Biochemist: The target is a bacterial plasmid maintenance system killer protein: MIKNFKDKETERLFKTGISKKLPSHIIKTAIRKLDMLDAAYEIKDLEIPPGNRLERLKGNLKEYYSIRINDQYRIIFKFEQGNAYDVQIIDYHK

The starting binder is a nanobody: QVQLVESGGGLVQAGGSLRLSCTASGRSFSLYNFAWFRQAPGKERDRVSAIRFGGDRTWYHDSVKGRFTISRDNAKNTVYLQMNSLKPEDTAVYYCAAREGPRGRLRRSKIYWGQGTQVTVSS

Here is the predicted structure of the unmutated complex.
């Protein structure tokens, strides 16, 4: 389950379903992906559906996993013992 | 809204067994995800086991795997935690928690809690 958030906008979206700062076209997908994260018991639960593109990040973010919202946005988080920490929606275009 | 009442706690010797029950009042029991949490003095409340609505997906914290079994009886509106091979480290107040699944009508921040039941494991 999600225990905490890295930023207030991600927290507001998860708790209220509303965001003024995130693009409106990602809101429904972002909510659905946050719900998947909150429902996950193990990191492997997030391998399905494959469109999540579950990966472990590298470098300064090596403790983080990511799941995809679209080509530009991802959810990043730490995961341990059925809980997600430091959950944040980021602009991840490269 | 759901109300949860735990029972089955008590004092038991190490190596013993207890069965906790959580009875939910209200309709829609079958739509809820349930979990058991425990809180020892001076520690945060931690989830030890969970069971999803509509399926047999269960989860156990590594500290209780192989010793604890969660189950649900939708006809009795009751969730159980069978605790075997109990250790002094399992001593805590055990709480039943409920949340509509998969998302429910409420956001993830809405969890319903019971009052808790004390489990004490003596050496």
């Amino acid at each position: 389950m999600i225990k905490n958030f890295k930023d207030k906008e991600t927290e507001r979206l998860f708790k209220t379903g509303i965001s003024k700062k995130l693009p409106s076209h990602i809101i429904k997908t972002a909510i659905r992906k946050l719900d998947m994260l909150d429902a996950a018991y193990e990191i492997k639960d997030l391998e399905i559906p494959p469109g999540n593109r579950l990966e472990r990040l590298k470098g300064n973010l090596k403790e983080y996993y990511s799941i995809r919202i679209n080509d530009q946005y991802r959810i990043i988080f730490k995961f341990e013992q059925g809980n997600a920490y430091d959950v944040q929606i980021i602009d991840y275009h490269k | 809204q759901v109300q949860l009442v735990e029972s089955g706690g008590g004092l038991v010797q190490a190596g013993g067994s207890l069965r906790l029950s959580c009875t939910a009042s209200g309709r829609s029991f079958s739509l809820y995800n349930f979990a058991w949490f425990r809180q020892a003095p001076g520690k945060e409340r931690d989830r030890v086991s969970a069971i999803r609505f509509g399926g047999d997906r269960t989860w156990y914290h590594d500290s209780v795997k192989g010793r604890f079994t969660i189950s649900r009886d939708n006809a009795k509106n009751t969730v159980y935690l069978q605790m075997n091979s109990l250790k002094p480290e399992d001593t805590a107040v055990y709480y039943c928690a409920a949340r509509e699944g998969p998302r429910g009508r409420l956001r993830r921040s809405k969890i319903y809690w019971g009052q808790g039941t004390q489990v004490t494991v003596s050496s």

Where do they meet?

Structural biologist: Numbering each chain sequentially, the nanobody's CDR2 gathers around the target's loop residue Y41, reaching A39 and D45 too. Its framework meets the target's M1, Q81 and G82, while CDR3 reaches helical residues F14 to T16, D35 and D38. All structures and binding effects here come from computation, not measurement.

Biochemist: Each round alters the best design so far. What does R57K do?

Structural biologist: It is predicted to be neutral and isn't kept. Like arginine, this CDR2 lysine lies against the target's Y41 and forms a salt bridge with D45. It also pairs with E42, without apparent benefit.

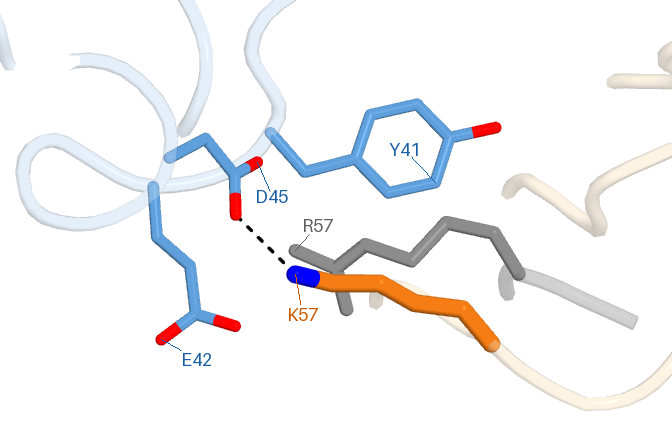
R57K beside the target's Y41, E42 and D45, with the old side chain gray, the new one orange and target residues blue. The close-ups each come from a single predicted structure, whose polar contacts are dashed; some don't hold up in repeat predictions, and the text doesn't count them.

Biochemist: And I51L, also in CDR2?

Structural biologist: Predicted affinity holds steady, so isoleucine stays. It only grazes the target's Y41, and leucine makes no lasting contact. The nanobody shifts, gaining framework hydrogen bonds to the target's K3, D38 and N83 but losing its R57 salt bridge to D45, changes that may cancel.

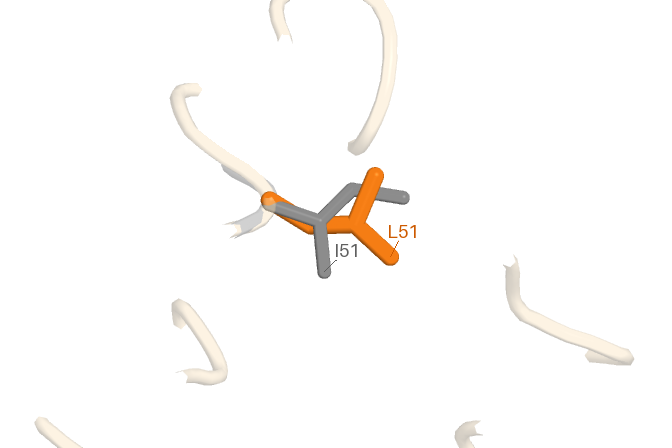
I51L, with the old binder laid onto the new pose and no target residue close enough to draw.

Biochemist: What about I51V+R108Q?

Structural biologist: That comes out behind in the prediction, with no reliable binding arrangement. R108, in CDR3, rested on the target's F14 and paired with D35. Uncharged glutamine cannot form that salt bridge, a plausible cost, though the valine could contribute.

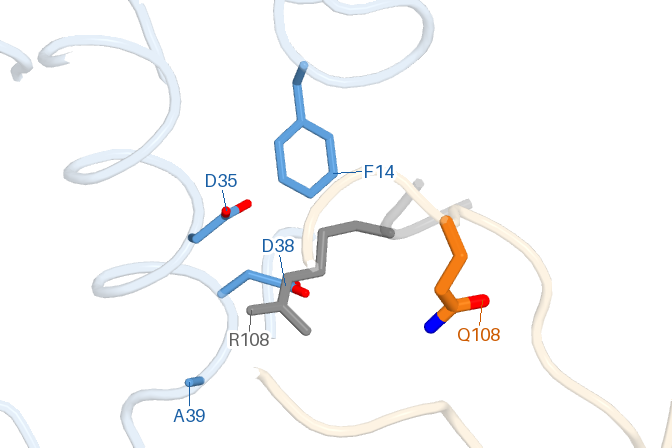
R108Q overlaid on the earlier pose, near the target's F14, D35, D38 and A39.

Biochemist: How does W59Q+R108N fare?

Structural biologist: Predicted affinity falls, and the nanobody's placement becomes uncertain. W59, in CDR2, covered the target's Y41, Q81 and G82 and hydrogen-bonded to the Y41 backbone. Its broad ring and the charge at binder position 108 go together, so either could matter.

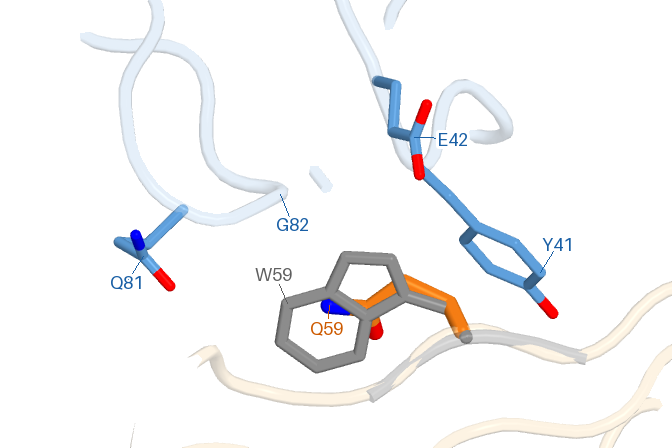
W59Q overlaid on the earlier pose, near the target's Y41, E42, Q81 and G82.

Biochemist: And R57M+T58Y, side by side in CDR2?

Structural biologist: The pair is expected to hurt, and no convincing complex emerges. Methionine cannot keep arginine's salt bridge to the target's D45, while tyrosine adds bulk where threonine merely brushed Y41. Their effects can't be separated.

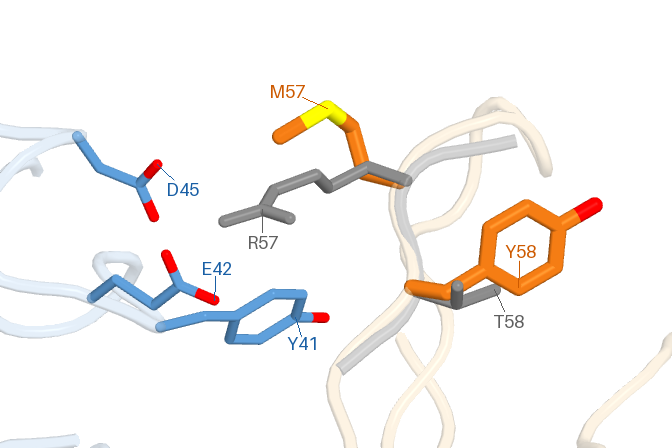
R57M+T58Y overlaid on the earlier pose, near the target's Y41, E42 and D45.

Biochemist: What happens with R108K alone?

Structural biologist: It is predicted to be deleterious, leaving no trustworthy pose. Lysine keeps the charge, so charge alone seems insufficient. Arginine's longer reach and flat guanidinium group may let it lie on the target's F14 while pairing with D35.

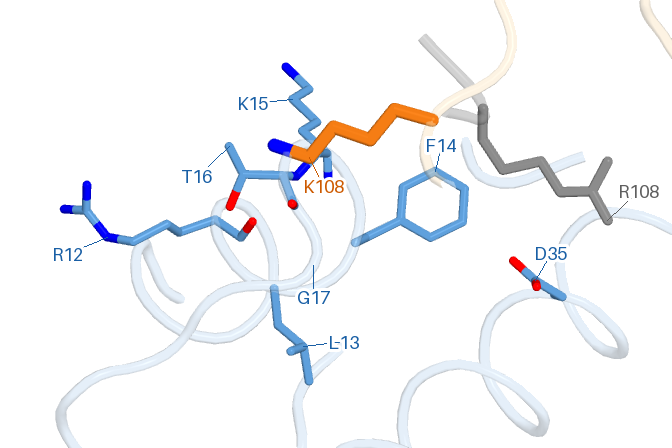
R108K overlaid on the earlier pose, near the target's R12 to G17 and D35.

Biochemist: What of R52G+T58A+R108Y?

Structural biologist: Predicted affinity is lower, and the docking is again unresolved. R52, in CDR2, hydrogen-bonded to the target's A39 backbone and leaned on Y41, which takes a side chain glycine lacks. Tyrosine cannot replace R108's salt bridge, and T58 had little contact to lose. No swap can be singled out, and the starting design still stands.

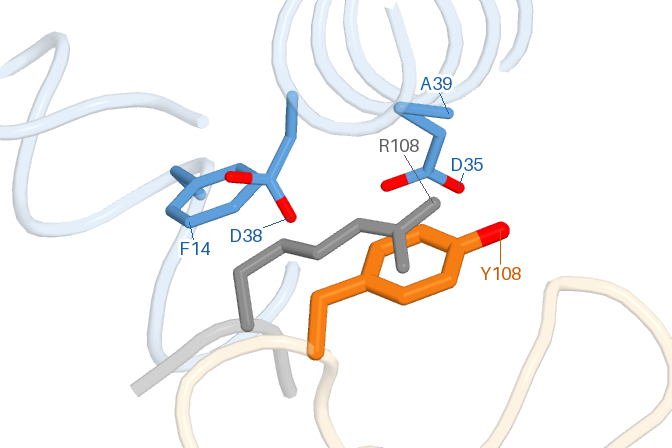
R108Y overlaid on the earlier pose, near the target's F14, D35, D38 and A39.

Biochemist: How about K110Y, in CDR3?

Structural biologist: It comes out ahead in the prediction and becomes the best design so far. Lysine had no steady partner, whereas tyrosine settles against the target's M1, which the binder's F37 also meets at the start. Aromatic rings pair well with methionine, which probably explains the gain.

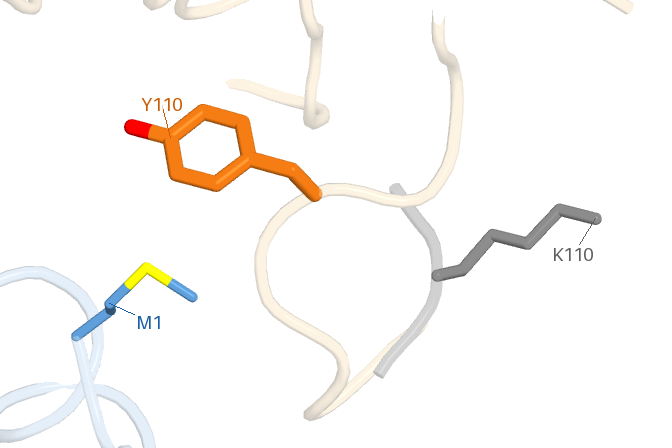
K110Y beside the target's M1, with the old binder laid onto the new pose.

Biochemist: And N33E+R107G?

Structural biologist: Predicted affinity rises, and both swaps carry forward. In CDR1, asparagine had no stable contact, but glutamate touches the target's Y41 and hydrogen-bonds to it. In CDR3, glycine gives up the contacts R107 had by then with the target's F14 and I31, and the binder's R52 loses a salt bridge to D45. The new bond may outweigh these losses, or glycine may relax the loop.

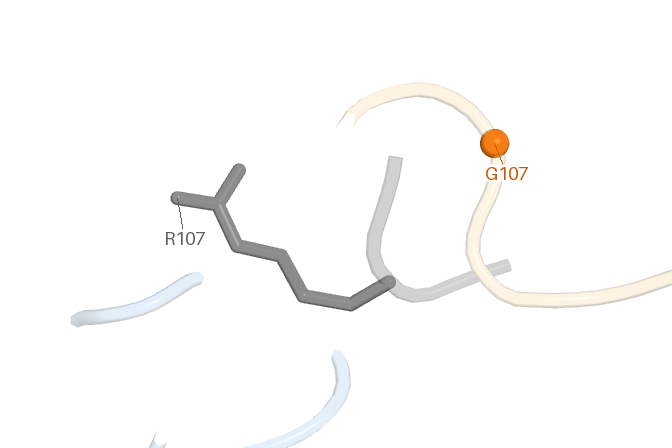
R107G, with the old binder laid onto the new pose and no target residue close enough to draw.

Biochemist: What does T58N+R105I change?

Structural biologist: Predicted affinity is about level, so neither is kept. Asparagine skims the target's Y41 as threonine did. In CDR3, isoleucine loses R105's salt bridge to the target's D35, while the binder's R57 gains one to E42, perhaps compensating.

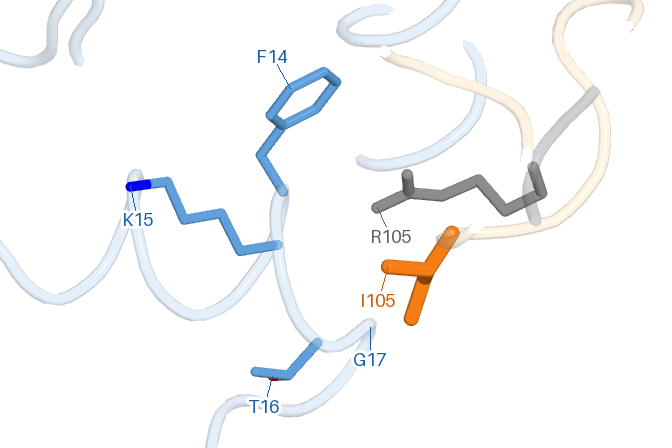
R105I near the target's F14 to G17, with the old binder laid onto the new pose.

Biochemist: And S30D, in CDR1?

Structural biologist: The prediction is essentially unchanged, and serine stays. Neither residue engages the target, so the added charge presumably has little to act on.

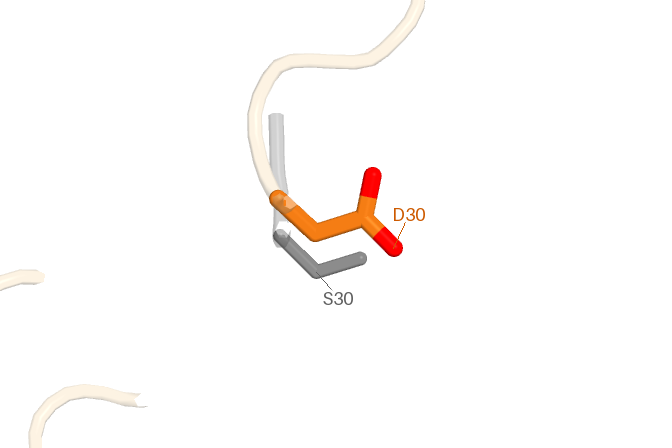
S30D, with no target residue close enough to draw.

Biochemist: Where does A50D+R99K+Y110W land?

Structural biologist: Behind, in the prediction. Alanine in CDR2 sat against the target's Y41; aspartate adds a hydrogen bond there, but the binder's E33 loses its hold on that tyrosine. In CDR3, lysine keeps R99's salt bridge to the target's D38 without its backbone hydrogen bond, and tryptophan hardly reaches M1. The binder's H61 also leaves the target's Q81. New polar contacts to N83 and E42 apparently don't repay all this.

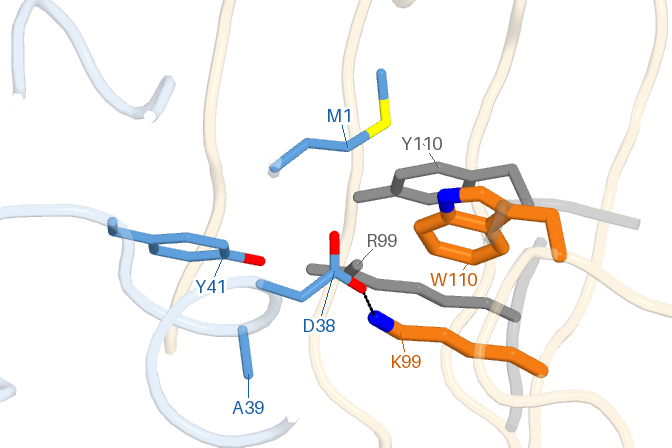
R99K and Y110W near the target's M1, D38, A39 and Y41.

Biochemist: What about A50V+R57M+Y110V?

Structural biologist: Predicted affinity falls sharply, with no dependable pose. Valine might crowd the target's Y41 where alanine fitted, methionine forfeits the pairing with D45, and the ring against M1 disappears. Their individual shares are unknown.

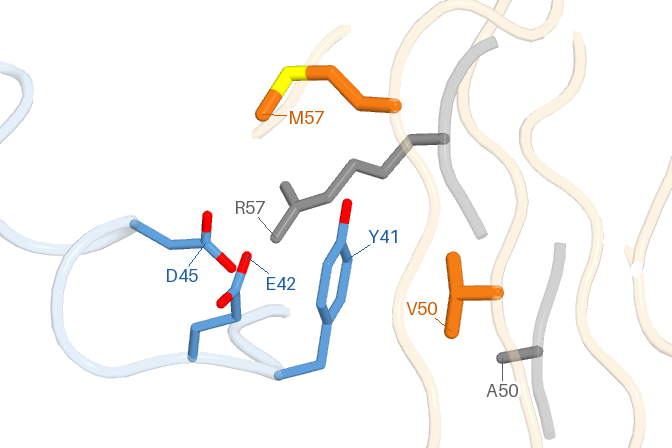
R57M and A50V near the target's Y41, E42 and D45.

Biochemist: And R57M+W59T+R99Y?

Structural biologist: This comes out far behind in the prediction, without a credible complex. It removes the arginines paired with the target's D45 and D38, plus the ring spanning Y41, Q81 and G82. Losing both charge pairing and packing is probably too much.

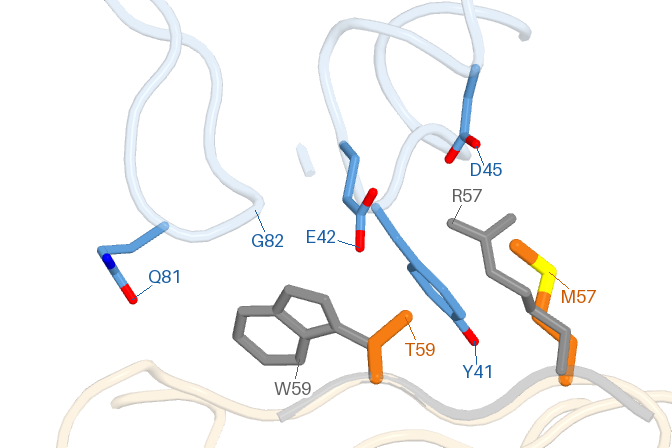
W59T and R57M overlaid on the earlier pose, near the target's Y41, E42, D45, Q81 and G82.

Biochemist: How does R57L+T58S+R108K do?

Structural biologist: It is expected to hurt. None of the new residues keeps steady contact. Leucine loses the target's Y41 and D45, and serine loses a marginal touch on Y41. R108 at this stage rests on the target's F14 and hydrogen-bonds to its backbone, and lysine does neither.

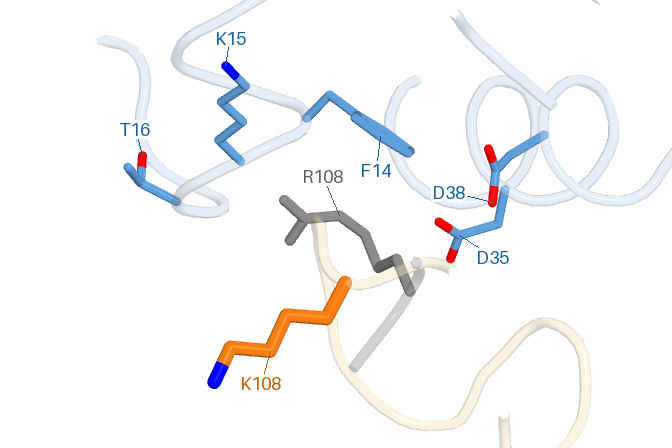
R108K near the target's F14, K15, T16, D35 and D38.

Biochemist: And R57M+R99H?

Structural biologist: Predicted affinity drops. Methionine lets go of the target's Y41 and D45, while histidine, shorter than arginine and mostly uncharged, abandons D38 and only brushes Y41. The binder's R52 loses its bond to the target's A39, and W59 trades G82 for E42. The missing salt bridges are a likely cause.

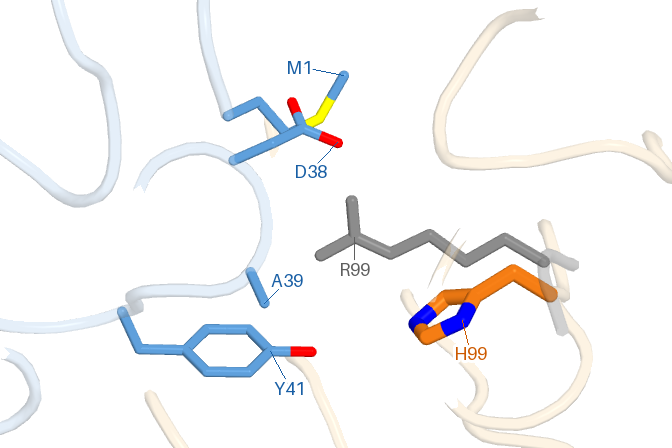
R99H near the target's M1, D38, A39 and Y41.

Biochemist: What comes of G101L+P102Y+L106G, all in CDR3?

Structural biologist: The combination is predicted to be beneficial and becomes the best design so far. None of the old residues had a lasting contact. Now leucine meets the target's A39, tyrosine lies across D35, M36 and A39, and glycine lightly touches F14 to G17. The backbones of the binder's G104 and G107 hydrogen-bond to the target's D35 and F14 backbone, respectively, and R52 gains a hydrogen bond to Y41. Larger side chains may cover the helix while glycine lets the loop approach, but the credit belongs to the set.

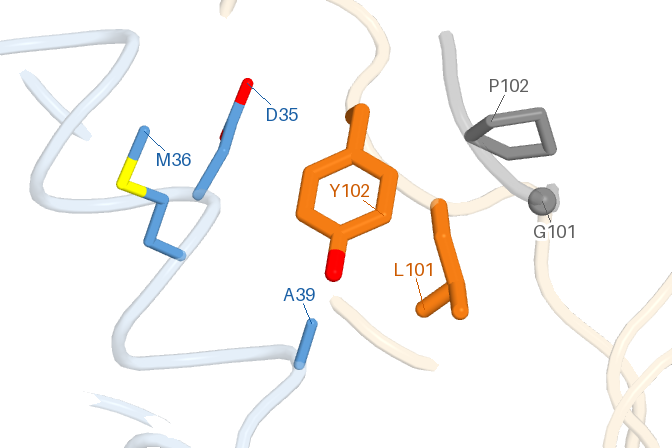
P102Y and G101L beside the target's D35, M36 and A39, with the old binder laid onto the new pose.

Biochemist: And R57K in this background?

Structural biologist: Predicted affinity is lower, so arginine stays. Both residues touch the target's Y41 and pair with D45, so these contacts don't explain the drop. A swap predicted to be neutral in one design need not be so in another.

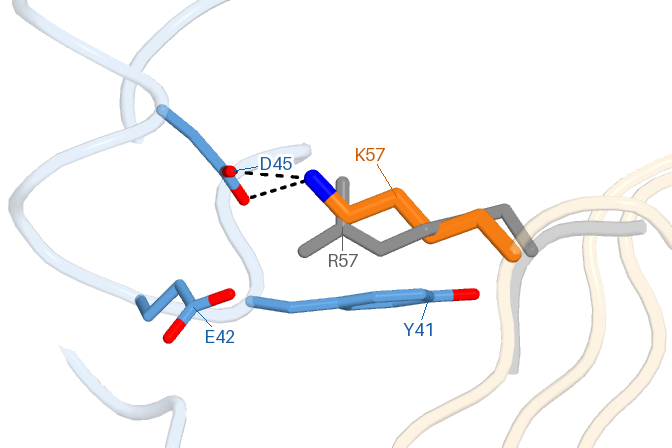
R57K beside the target's Y41, E42 and D45.

Biochemist: Which design is best overall?

Structural biologist: The one carrying N33E+G101L+P102Y+L106G+R107G+K110Y, which has a confidently modelled interface and comes out far ahead of the start in the prediction: QVQLVESGGGLVQAGGSLRLSCTASGRSFSLYEFAWFRQAPGKERDRVSAIRFGGDRTWYHDSVKGRFTISRDNAKNTVYLQMNSLKPEDTAVYYCAARELYRGRGGRSYIYWGQGTQVTVSS

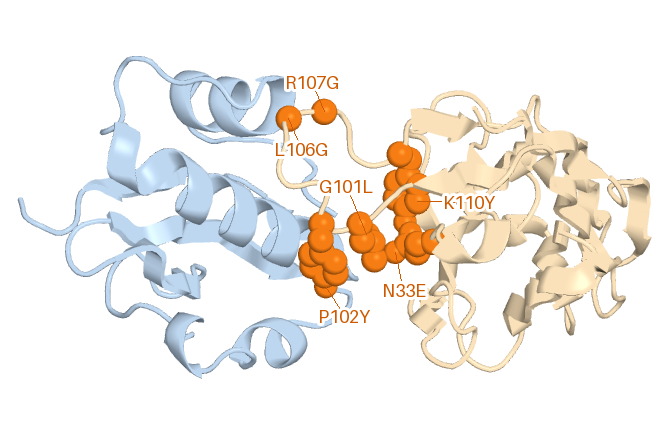
The final complex, with the target pale blue, the binder pale orange and side chains that differ from the start as orange spheres.

Biochemist: So what does this target want from a binder?

Structural biologist: The predictions favor surrounding its Y41 with the binder's small A50, broad W59, long R52 and R57, and hydrogen-bonding E33. They favor arginines at binder positions 57 and 99, facing the target's D45 and D38, and aromatic F37 and Y110 against its M1. The framework's R47, H61 and D62 hold the target's Q81 and G82. In CDR3, they favor leucine and tyrosine at 101 and 102 over the target's D35 to A39 helix, with glycines at 104, 106 and 107 where the backbone comes close, though these were never tested singly.

They disfavor uncharged replacements at binder positions 57 and 99 and shrinking W59, all seen only in combinations. Every design replacing R108 also came out behind, although that residue has no steady contact in the final model. Above all, avoid assuming that lysine can stand in for arginine just because the charge matches.